Redesigning a minibinder against a four helix bundle protein

The target is a four helix bundle protein from the Bacteroidota/Chlorobiota group.

Target sequence: MAKYERFEDLPVWQHAIRIGVRIYGLVDSEKLAKDYRAKDQLVGSAISISNNIAEGFEYNRNRQFIRYLEIAKGSAGELRSQHFLLLSAGKIDEEIYQENYLDLVDFSSELKGFVKYLSEFEDRKKKGD

Starting binder sequence: MTLEEMFEEVYEKAKDMPLREAIRMFLKLADELSAQGYDIVEIDKNKNKFMKKRREYRKEQAQ

Computed backbone of the complex, before any changes:
């Protein structure tokens, strides 16, 4: 927390924005352009990732931030599940699936590590009391 | 170097790699450039350009 003054400076937030930009590009593809339900769910999950990181940060309390980072991680998992379904339904090709799968796995790992860092920081504070 | 030149350099290294390894190289560069403050939209635009170029190259090699 003291390391970052704004959520825009958080690597996890920046990564979430890159995922969101990619999803907005994906939903304009030929196979998805008229699949409004799939688009709504994909975009909704992507928006939820970055918004929860930003919202959690703004509470300026590590315990609250951790809760919101966990929600963001859940949304990343949802997005990954949606991609497998789209691949299986022939709505995205293998190359798109593999790119987004690998990126989402890396992102989820990054969030997990950040949550662990914040949790250990809070544990030290409680022990020092 | 420009974003285009940096992604072209990755393309030259990745064009004959298996798909999974190539994707990792492109994503690694994108992450590094984002951390350096480059425009996220321009990063994605260039990455997609060269991934497409690789895809077309691979199709020609398979024929």
């Amino acid at each position: 927390m003291a390391k970052y003054e704004r959520f825009e400076d958080l690597p996890v937030w920046q990564h979430a924005i890159r995922i969101g930009v990619r999803i907005y590009g994906l939903v304009d593809s030929e196979k998805l352009a008229k699949d409004y339900r799939a688009k709504d769910q994909l975009v909704g999950s992507a928006i939820s990732i970055s918004n929860n990181i930003a919202e959690g940060f703004e509470y300026n309390r590590n315990r609250q931030f951790i809760r919101y980072l966990e929600i963001a991680k859940g949304s990343a998992g949802e997005l990954r599940s949606q991609h497998f379904l789209l691949l299986s339904a022939g709505k995205i090709d293998e190359e798109i699936y593999q790119e987004n799968y690998l990126d989402l796995v890396d992102f989820s790992s990054e969030l997990k590590g950040f949550v662990k860092y914040l949790s250990e920081f809070e544990d030290r504070k409680k022990k020092g009391d | 170097m420009t974003l285009e030149e940096m992604f072209e350099e990755v393309y030259e290294k990745a064009k004959d790699m298996p798909l999974r390894e190539a994707i990792r190289m492109f994503l690694k560069l994108a992450d590094e450039l984002s951390a350096q403050g480059y425009d996220i939209v321009e990063i994605d635009k260039n990455k997609n350009k060269f991934m497409k170029k690789r895809r077309e190259y691979r199709k020609e090699q398979a024929q």

Every structure and every effect on binding described here comes from computational prediction, and none has been measured.

Problem: What does Ala30Glu, in the binder's second helix, do to the starting design?

Solution: The variant ranks better. The starting design has no reliably predicted position on the target, whereas this one docks with binder Glu30 in a salt bridge to target Arg22. The new negative charge probably supplies an anchor that alanine cannot. This variant becomes the parent sequence, the best design so far, on which further changes are made and judged.

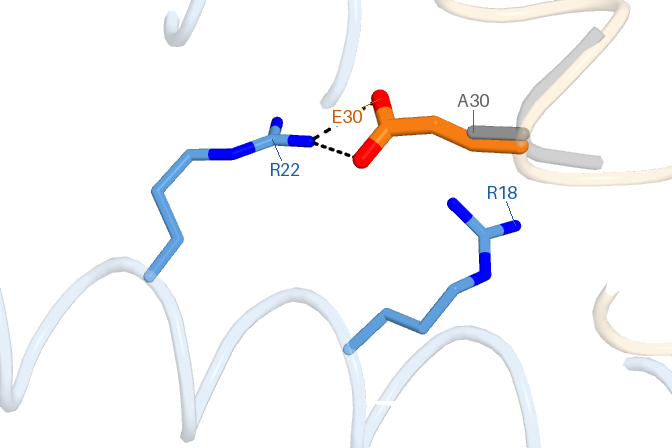
Ala30Glu near target Arg18 and Arg22, with the old side chain gray, the new one orange and target residues blue. In every panel, a dashed line is a polar contact in that particular model; some don't hold up in repeat predictions, and the text doesn't count them.

Problem: How does Glu30Asp, a shorter acid at the same position, compare?

Solution: It ranks far worse. The modelled complex becomes uncertain, and with it the salt bridge to target Arg22. Aspartate has the same charge but one less methylene group, so reach appears to matter here. The parent sequence keeps Glu30.

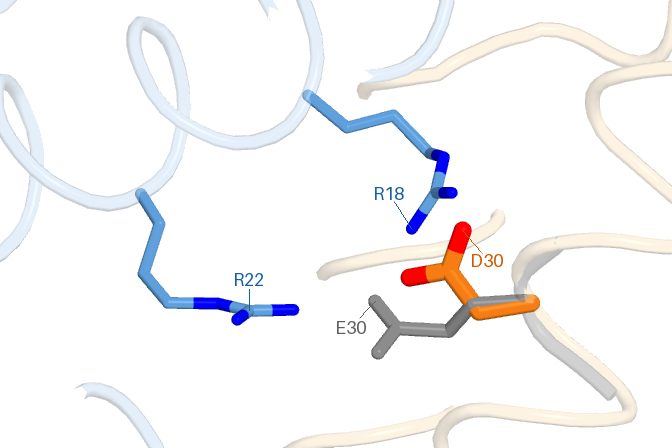
Glu30Asp overlaid on the parent's pose, with target Arg18 and Arg22.

Problem: What follows from Leu27His/Asp44Met, in the binder's second and third helices?

Solution: The pair ranks far worse and is dropped. In the parent, binder Leu27 rests against target Leu102 and Asp103, and binder Asp44 against target Val21. The variant has no dependable placement. A polar histidine may spoil the hydrophobic contact between the leucines, but neither change is tested alone, so the blame cannot be assigned.

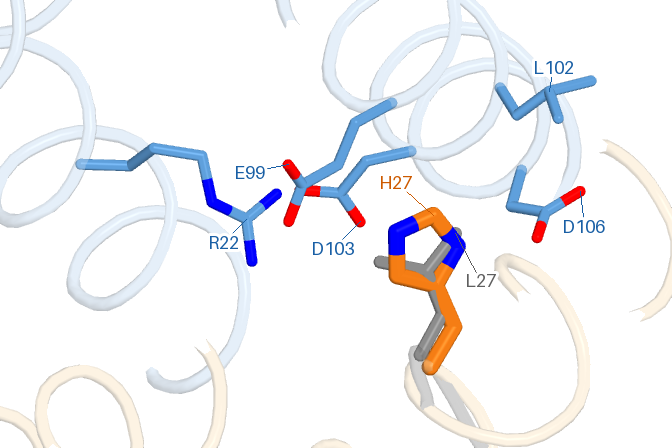
Leu27His overlaid on the parent's pose, with target Arg22, Glu99, Leu102, Asp103 and Asp106.

Problem: How does the binder fare with Ile40Asp, at the start of its third helix?

Solution: Far worse, so Ile40 stays. That isoleucine lies against target Ile17 and Arg18, and with aspartate no convincing complex is predicted. Although an acid might pair with the arginine, the likely cost is trading hydrophobic surface for a charge beside the target's isoleucine.

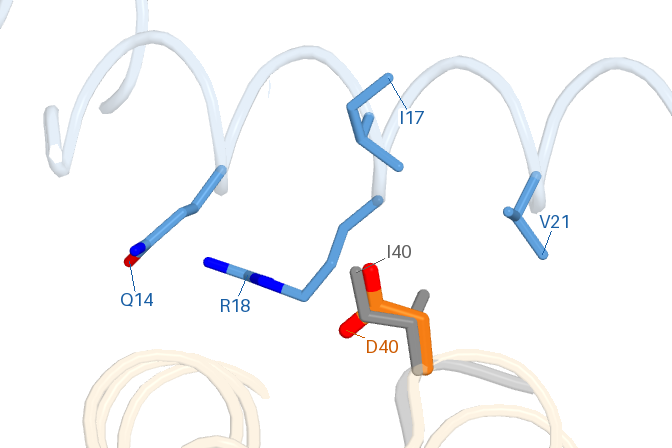
Ile40Asp overlaid on the parent's pose, with target Gln14, Ile17, Arg18 and Val21.

Problem: What is the effect of Asp39Asn, in the binder loop just before that helix?

Solution: This variant ranks better and becomes the parent sequence. The change removes a negative charge while keeping a similar shape. Neither residue touches the target consistently, so the contacts do not explain the gain.

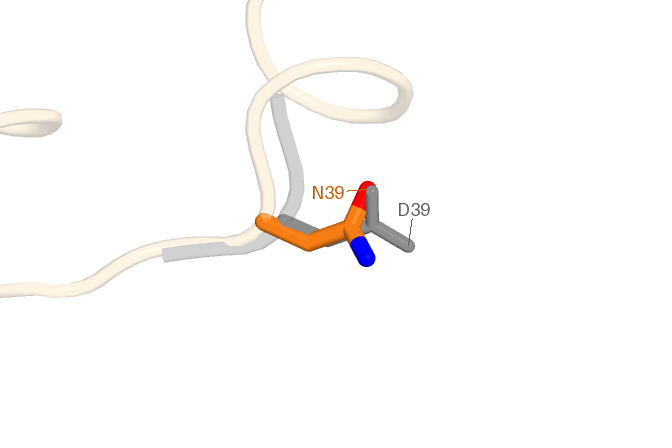
Asp39Asn, with no target residue near enough to draw.

Problem: Where does Arg20Ile, early in the binder's second helix, rank?

Solution: It comes out far worse and is discarded. Binder Arg20 hydrogen bonds to target Gln98 and leans on target Leu102, while the variant cannot be placed with confidence. A branched, purely hydrophobic side chain may be a poor substitute for a long, flexible one with a polar tip.

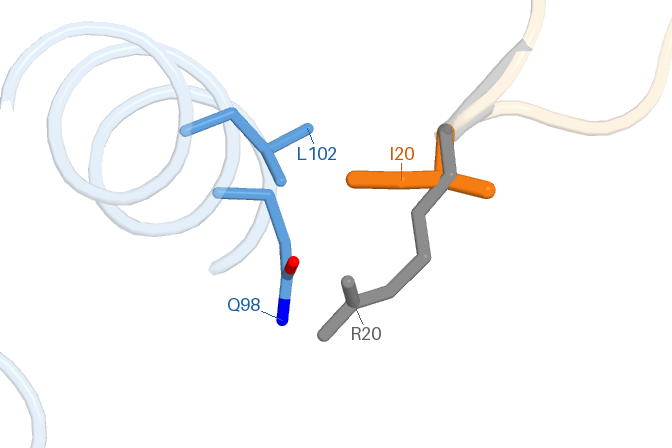
Arg20Ile overlaid on the parent's pose, with target Gln98 and Leu102.

Problem: What happens with Asn48Glu, in the binder's third helix?

Solution: The variant ranks worse, and Asn48 remains. Neither side chain has a lasting target contact, but the interface adjusts elsewhere. Binder Met51 replaces binder Lys47 in packing against target Glu99, and binder Asp31 comes close to target Glu110. Repulsion between those last two acids may contribute to the decline.

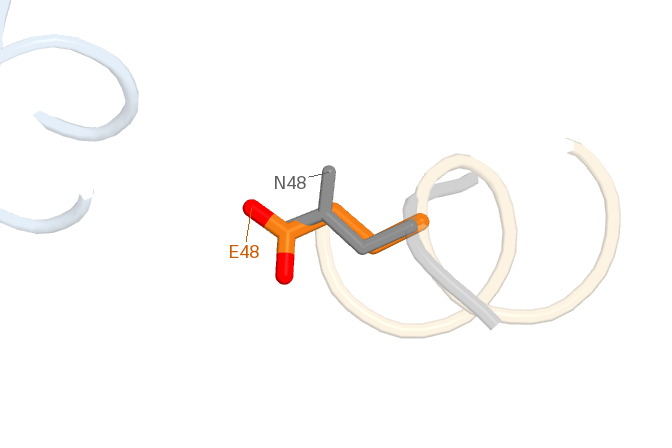
Asn48Glu, with no target residue within drawing distance.

Problem: How does Arg20Asn, a small polar residue in the binder's second helix, perform?

Solution: It ranks far worse, leaving the parent sequence as it is. Binder Asn20 still touches target Leu102 but lacks arginine's hydrogen bond to target Gln98. Asparagine can form such bonds, so it may simply be too short for this site.

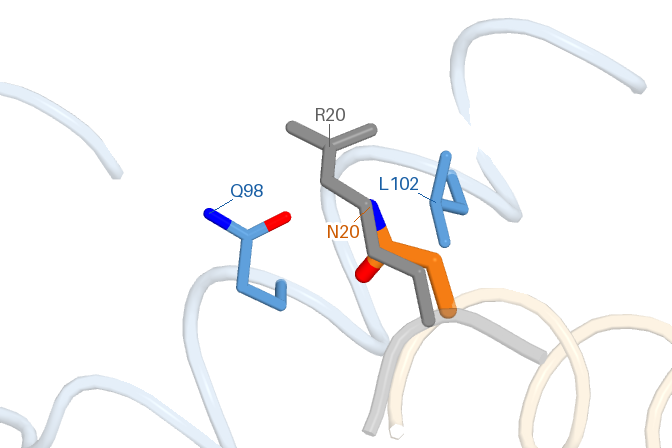
Arg20Asn beside target Gln98 and Leu102.

Problem: What comes of Asp31Lys/Lys47His, in the binder's second and third helices?

Solution: Together they rank better, and both are carried forward. Binder position 31 exchanges a salt bridge with target Arg18 for one with target Glu110. Binder Lys47 pairs with target Glu99 but sits near the positive target Arg22, whereas the mostly neutral His47 gives up that pairing and rests against the arginine. Elsewhere, binder Met51 gains contact with target Glu99, and binder Arg24 loses its salt bridge to target Asp106. Better charge matching is a plausible reason, though neither change can be credited alone.

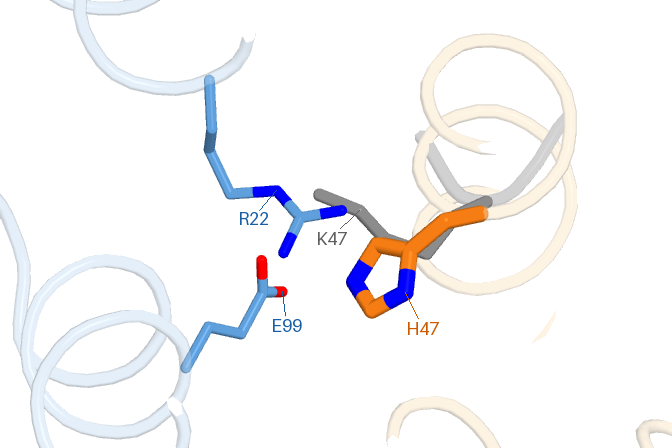
Lys47His beside target Arg22 and Glu99.

Problem: How does Asp44Val, in the binder's third helix, affect the ranking?

Solution: The variant ranks better, and Val44 enters the parent sequence. Aspartate touches target Val21 and forms a salt bridge with target Arg22, while valine nestles against target Arg18, Val21 and Arg22. Arginine has a hydrocarbon stem below its charged tip, which probably helps this patch suit a small nonpolar group. Nearby, binder Glu30 takes over from binder Ser34 in packing against target Arg18, and binder His47 leaves target Arg22 to hydrogen bond with target Glu99.

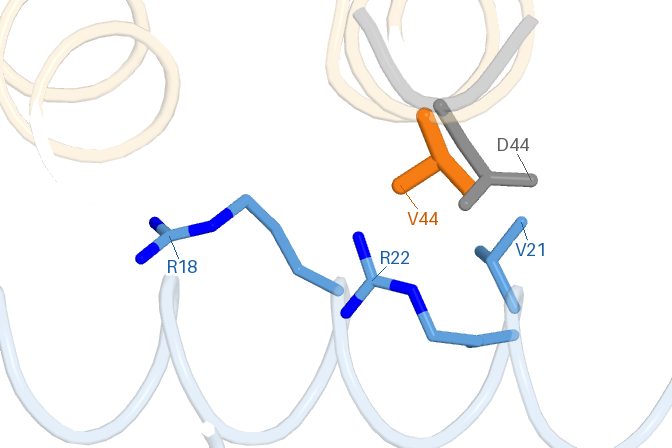
Asp44Val among target Arg18, Val21 and Arg22.

Problem: What does Val44Glu do at the same site?

Solution: It ranks far worse and is set aside. Binder Glu44 touches target Arg18 and Val21 and forms a salt bridge with target Arg22, but binder Glu30 loses its packing against target Arg18. The salt bridge apparently does not repay the loss of valine's compact, hydrophobic fit.

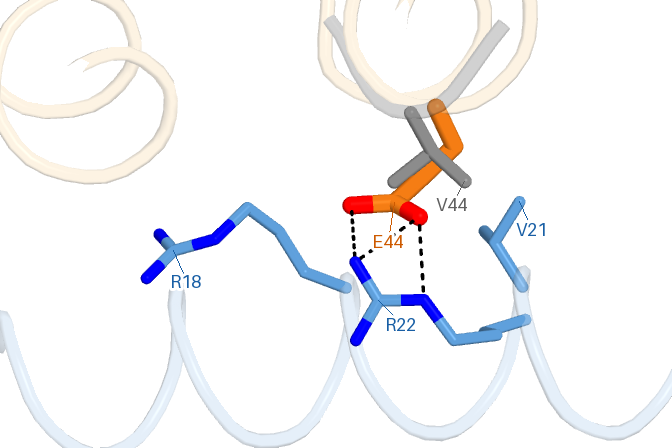
Val44Glu among target Arg18, Val21 and Arg22.

Problem: What is the result of Asn46Ala, in the binder's third helix?

Solution: The ranking is about the same, and Asn46 is retained. Neither residue engages the target steadily. Alanine generally favors helices, but that brings no evident benefit here.

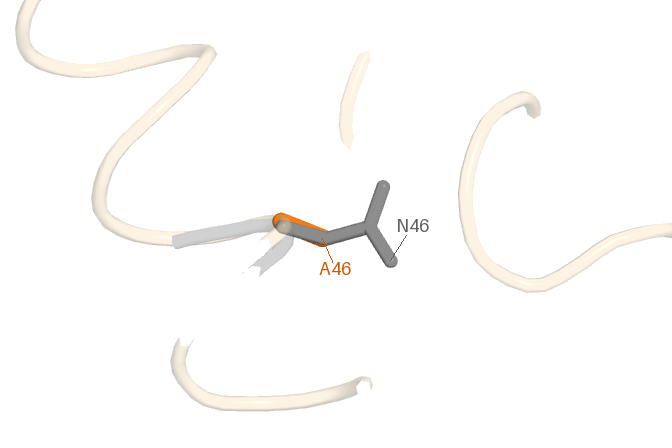
Asn46Ala, with no target residue close enough to show.

Problem: How does Arg20Glu, a charge reversal in the binder's second helix, compare?

Solution: It ranks about level with the parent sequence, which keeps Arg20. In this parent the arginine only leans on target Leu102, without its earlier hydrogen bond, and glutamate does likewise. Positive charge therefore seems unnecessary, and a long, flexible stem may suffice. Isoleucine and asparagine are tested on an earlier parent, however, so the comparison is imperfect.

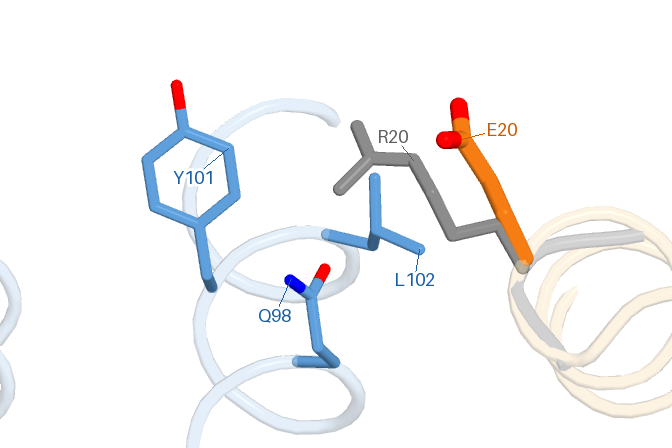
Arg20Glu beside target Gln98, Tyr101 and Leu102.

Problem: What happens when Val44Lys puts a positive charge in the binder's third helix?

Solution: The variant ranks far worse, so Val44 stays. Lysine keeps the contact with target Val21 but loses those with target Arg18 and Arg22, plausibly through charge repulsion. Binder Glu30 also stops packing against target Arg18. New contacts from binder Arg24, Ser34 and Met51, to target Leu102, Arg18 and Glu95 respectively, do not compensate.

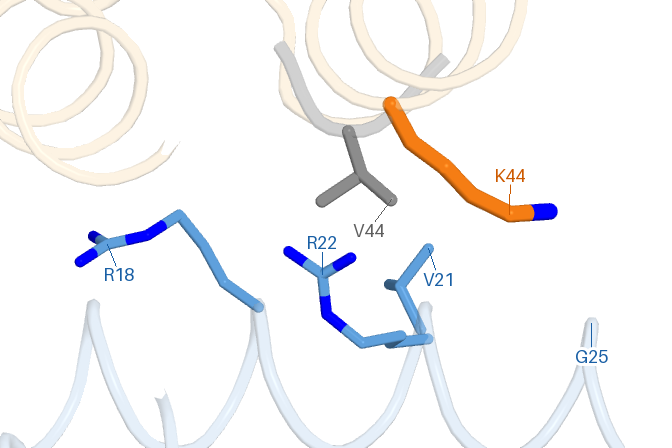
Val44Lys with target Arg18, Val21, Arg22 and Gly25.

Problem: Where does Ile40Tyr, at the start of the binder's third helix, rank?

Solution: It ranks better and becomes the parent sequence. Tyrosine keeps isoleucine's contacts with target Gln14, Ile17 and Arg18 and also reaches target Trp13. The large ring probably covers more of this partly hydrophobic patch, which also fits the poor showing of the small, charged aspartate.

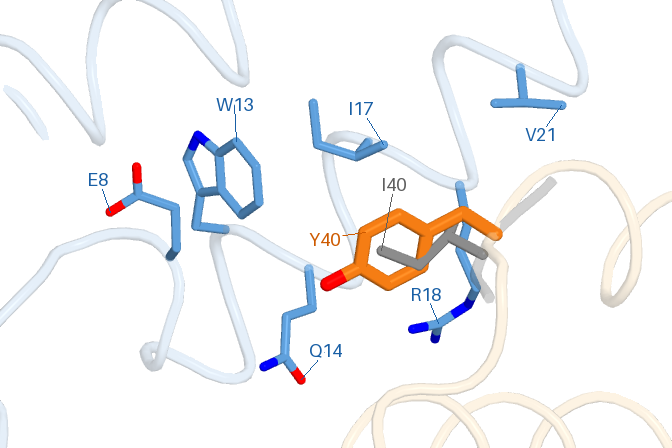
Ile40Tyr with target Glu8, Trp13, Gln14, Ile17, Arg18 and Val21.

Problem: What is the effect of Asn48Glu/Lys59Arg, both in the binder's third helix?

Solution: This pair ranks far worse and is not kept. Neither original residue has a steady target contact. In the variant the binder shifts, its Glu48 forming salt bridges with target Arg18 and Arg22, and its Arg59 with target Asp93 and Glu95. Binder Leu19 and Arg24 gain contacts too. However, binder Ile23 leaves target Gln98, binder Leu27 leaves target Asp103, and binder Glu30 loses its bridge to target Arg22. The new pairings seem to cost a better overall arrangement.

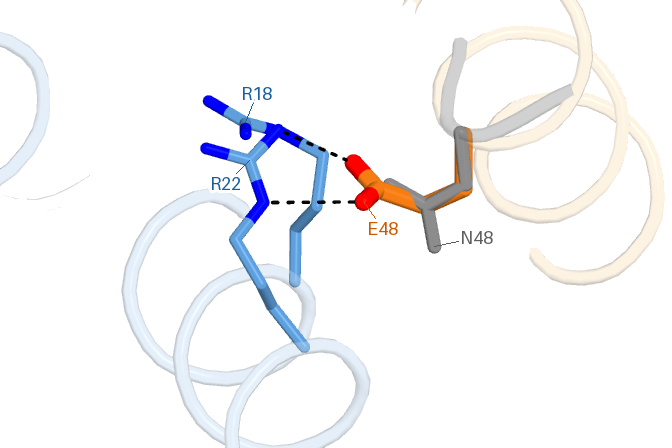
Asn48Glu in the double variant, with the parent binder overlaid on the new pose and target Arg18 and Arg22 drawn.

Problem: How does Asn48Glu fare alone on the current parent sequence?

Solution: It ranks far worse and is rejected. Binder Glu48 again pairs with target Arg18 and Arg22, which the asparagine does not engage, and the binder moves. Despite new contacts from its Leu19, Arg20 and Leu27, packing is lost from binder Ile23, Leu27 and Glu30 to target Gln98, Asp103 and Arg18 respectively. This change is thus harmful without Lys59Arg. Across all the Glu48 variants, the added acid appears to disturb contacts elsewhere.

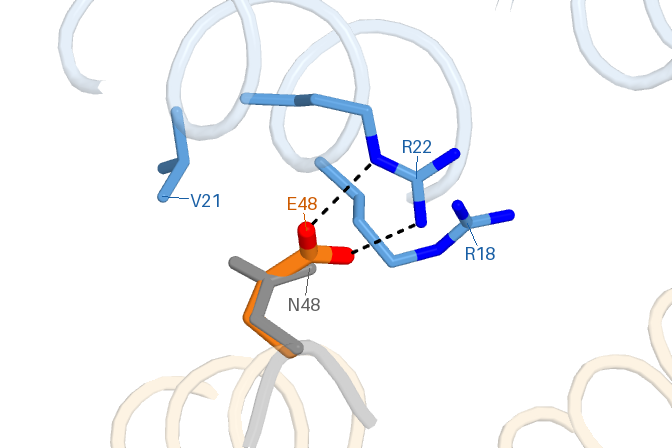
Asn48Glu alone, with the parent binder overlaid on the new pose and target Arg18, Val21 and Arg22 drawn.

The best design overall carries Ala30Glu/Asp31Lys/Asp39Asn/Ile40Tyr/Asp44Val/Lys47His. It ranks far better than the start, and its interface is predicted with confidence.

Final binder sequence: MTLEEMFEEVYEKAKDMPLREAIRMFLKLEKELSAQGYNYVEIVKNHNKFMKKRREYRKEQAQ

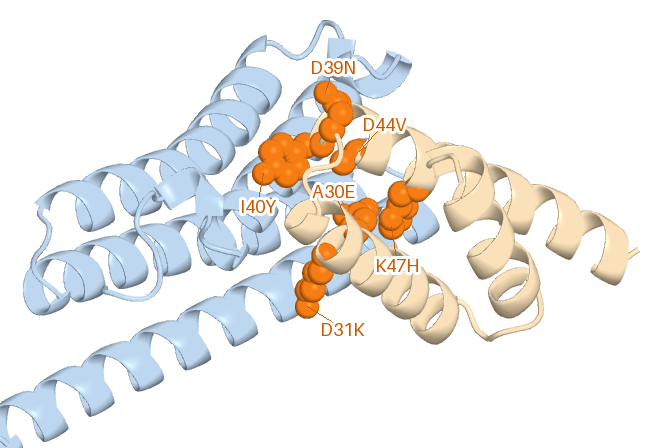
The whole final complex, with the target pale blue, the binder pale orange and side chains that differ from the start as orange spheres.

The predictions favor a binder that meets the target's Arg18 and Arg22 with both charge and nonpolar surface. Glutamate at binder position 30 is long enough to pair with both arginines, while a small hydrophobic valine at binder position 44 fits against them and target Val21. At binder position 40, a large aromatic side chain is preferred, covering target Trp13, Gln14, Ile17 and Arg18. Binder Ser34 adds a hydrogen bond to target Arg18, and binder Val41 touches target Val21.

Along the target helix running from Glu95 to Asp106, the favored design uses hydrophobic residues with polar partners alongside. Binder Leu19, Ile23, Leu27 and Met51 supply the packing, with Ile23 and Leu27 meeting target Leu102, as does a long side chain of either charge at binder position 20. Binder Lys31 pairs with target Asp106 in the final model, binder Arg55 pairs with target Glu95, and binder His47 hydrogen bonds to target Glu99. The binder's Lys31 and His47 are supported only as a pair, and its Asn39 is favored without a direct contact.

The predictions disfavor aspartate at binder positions 30 and 40, either charge at 44, isoleucine or asparagine at 20, glutamate at 48, and Leu27His combined with Asp44Met. They also weigh against adding salt bridges at the expense of the packing already in place.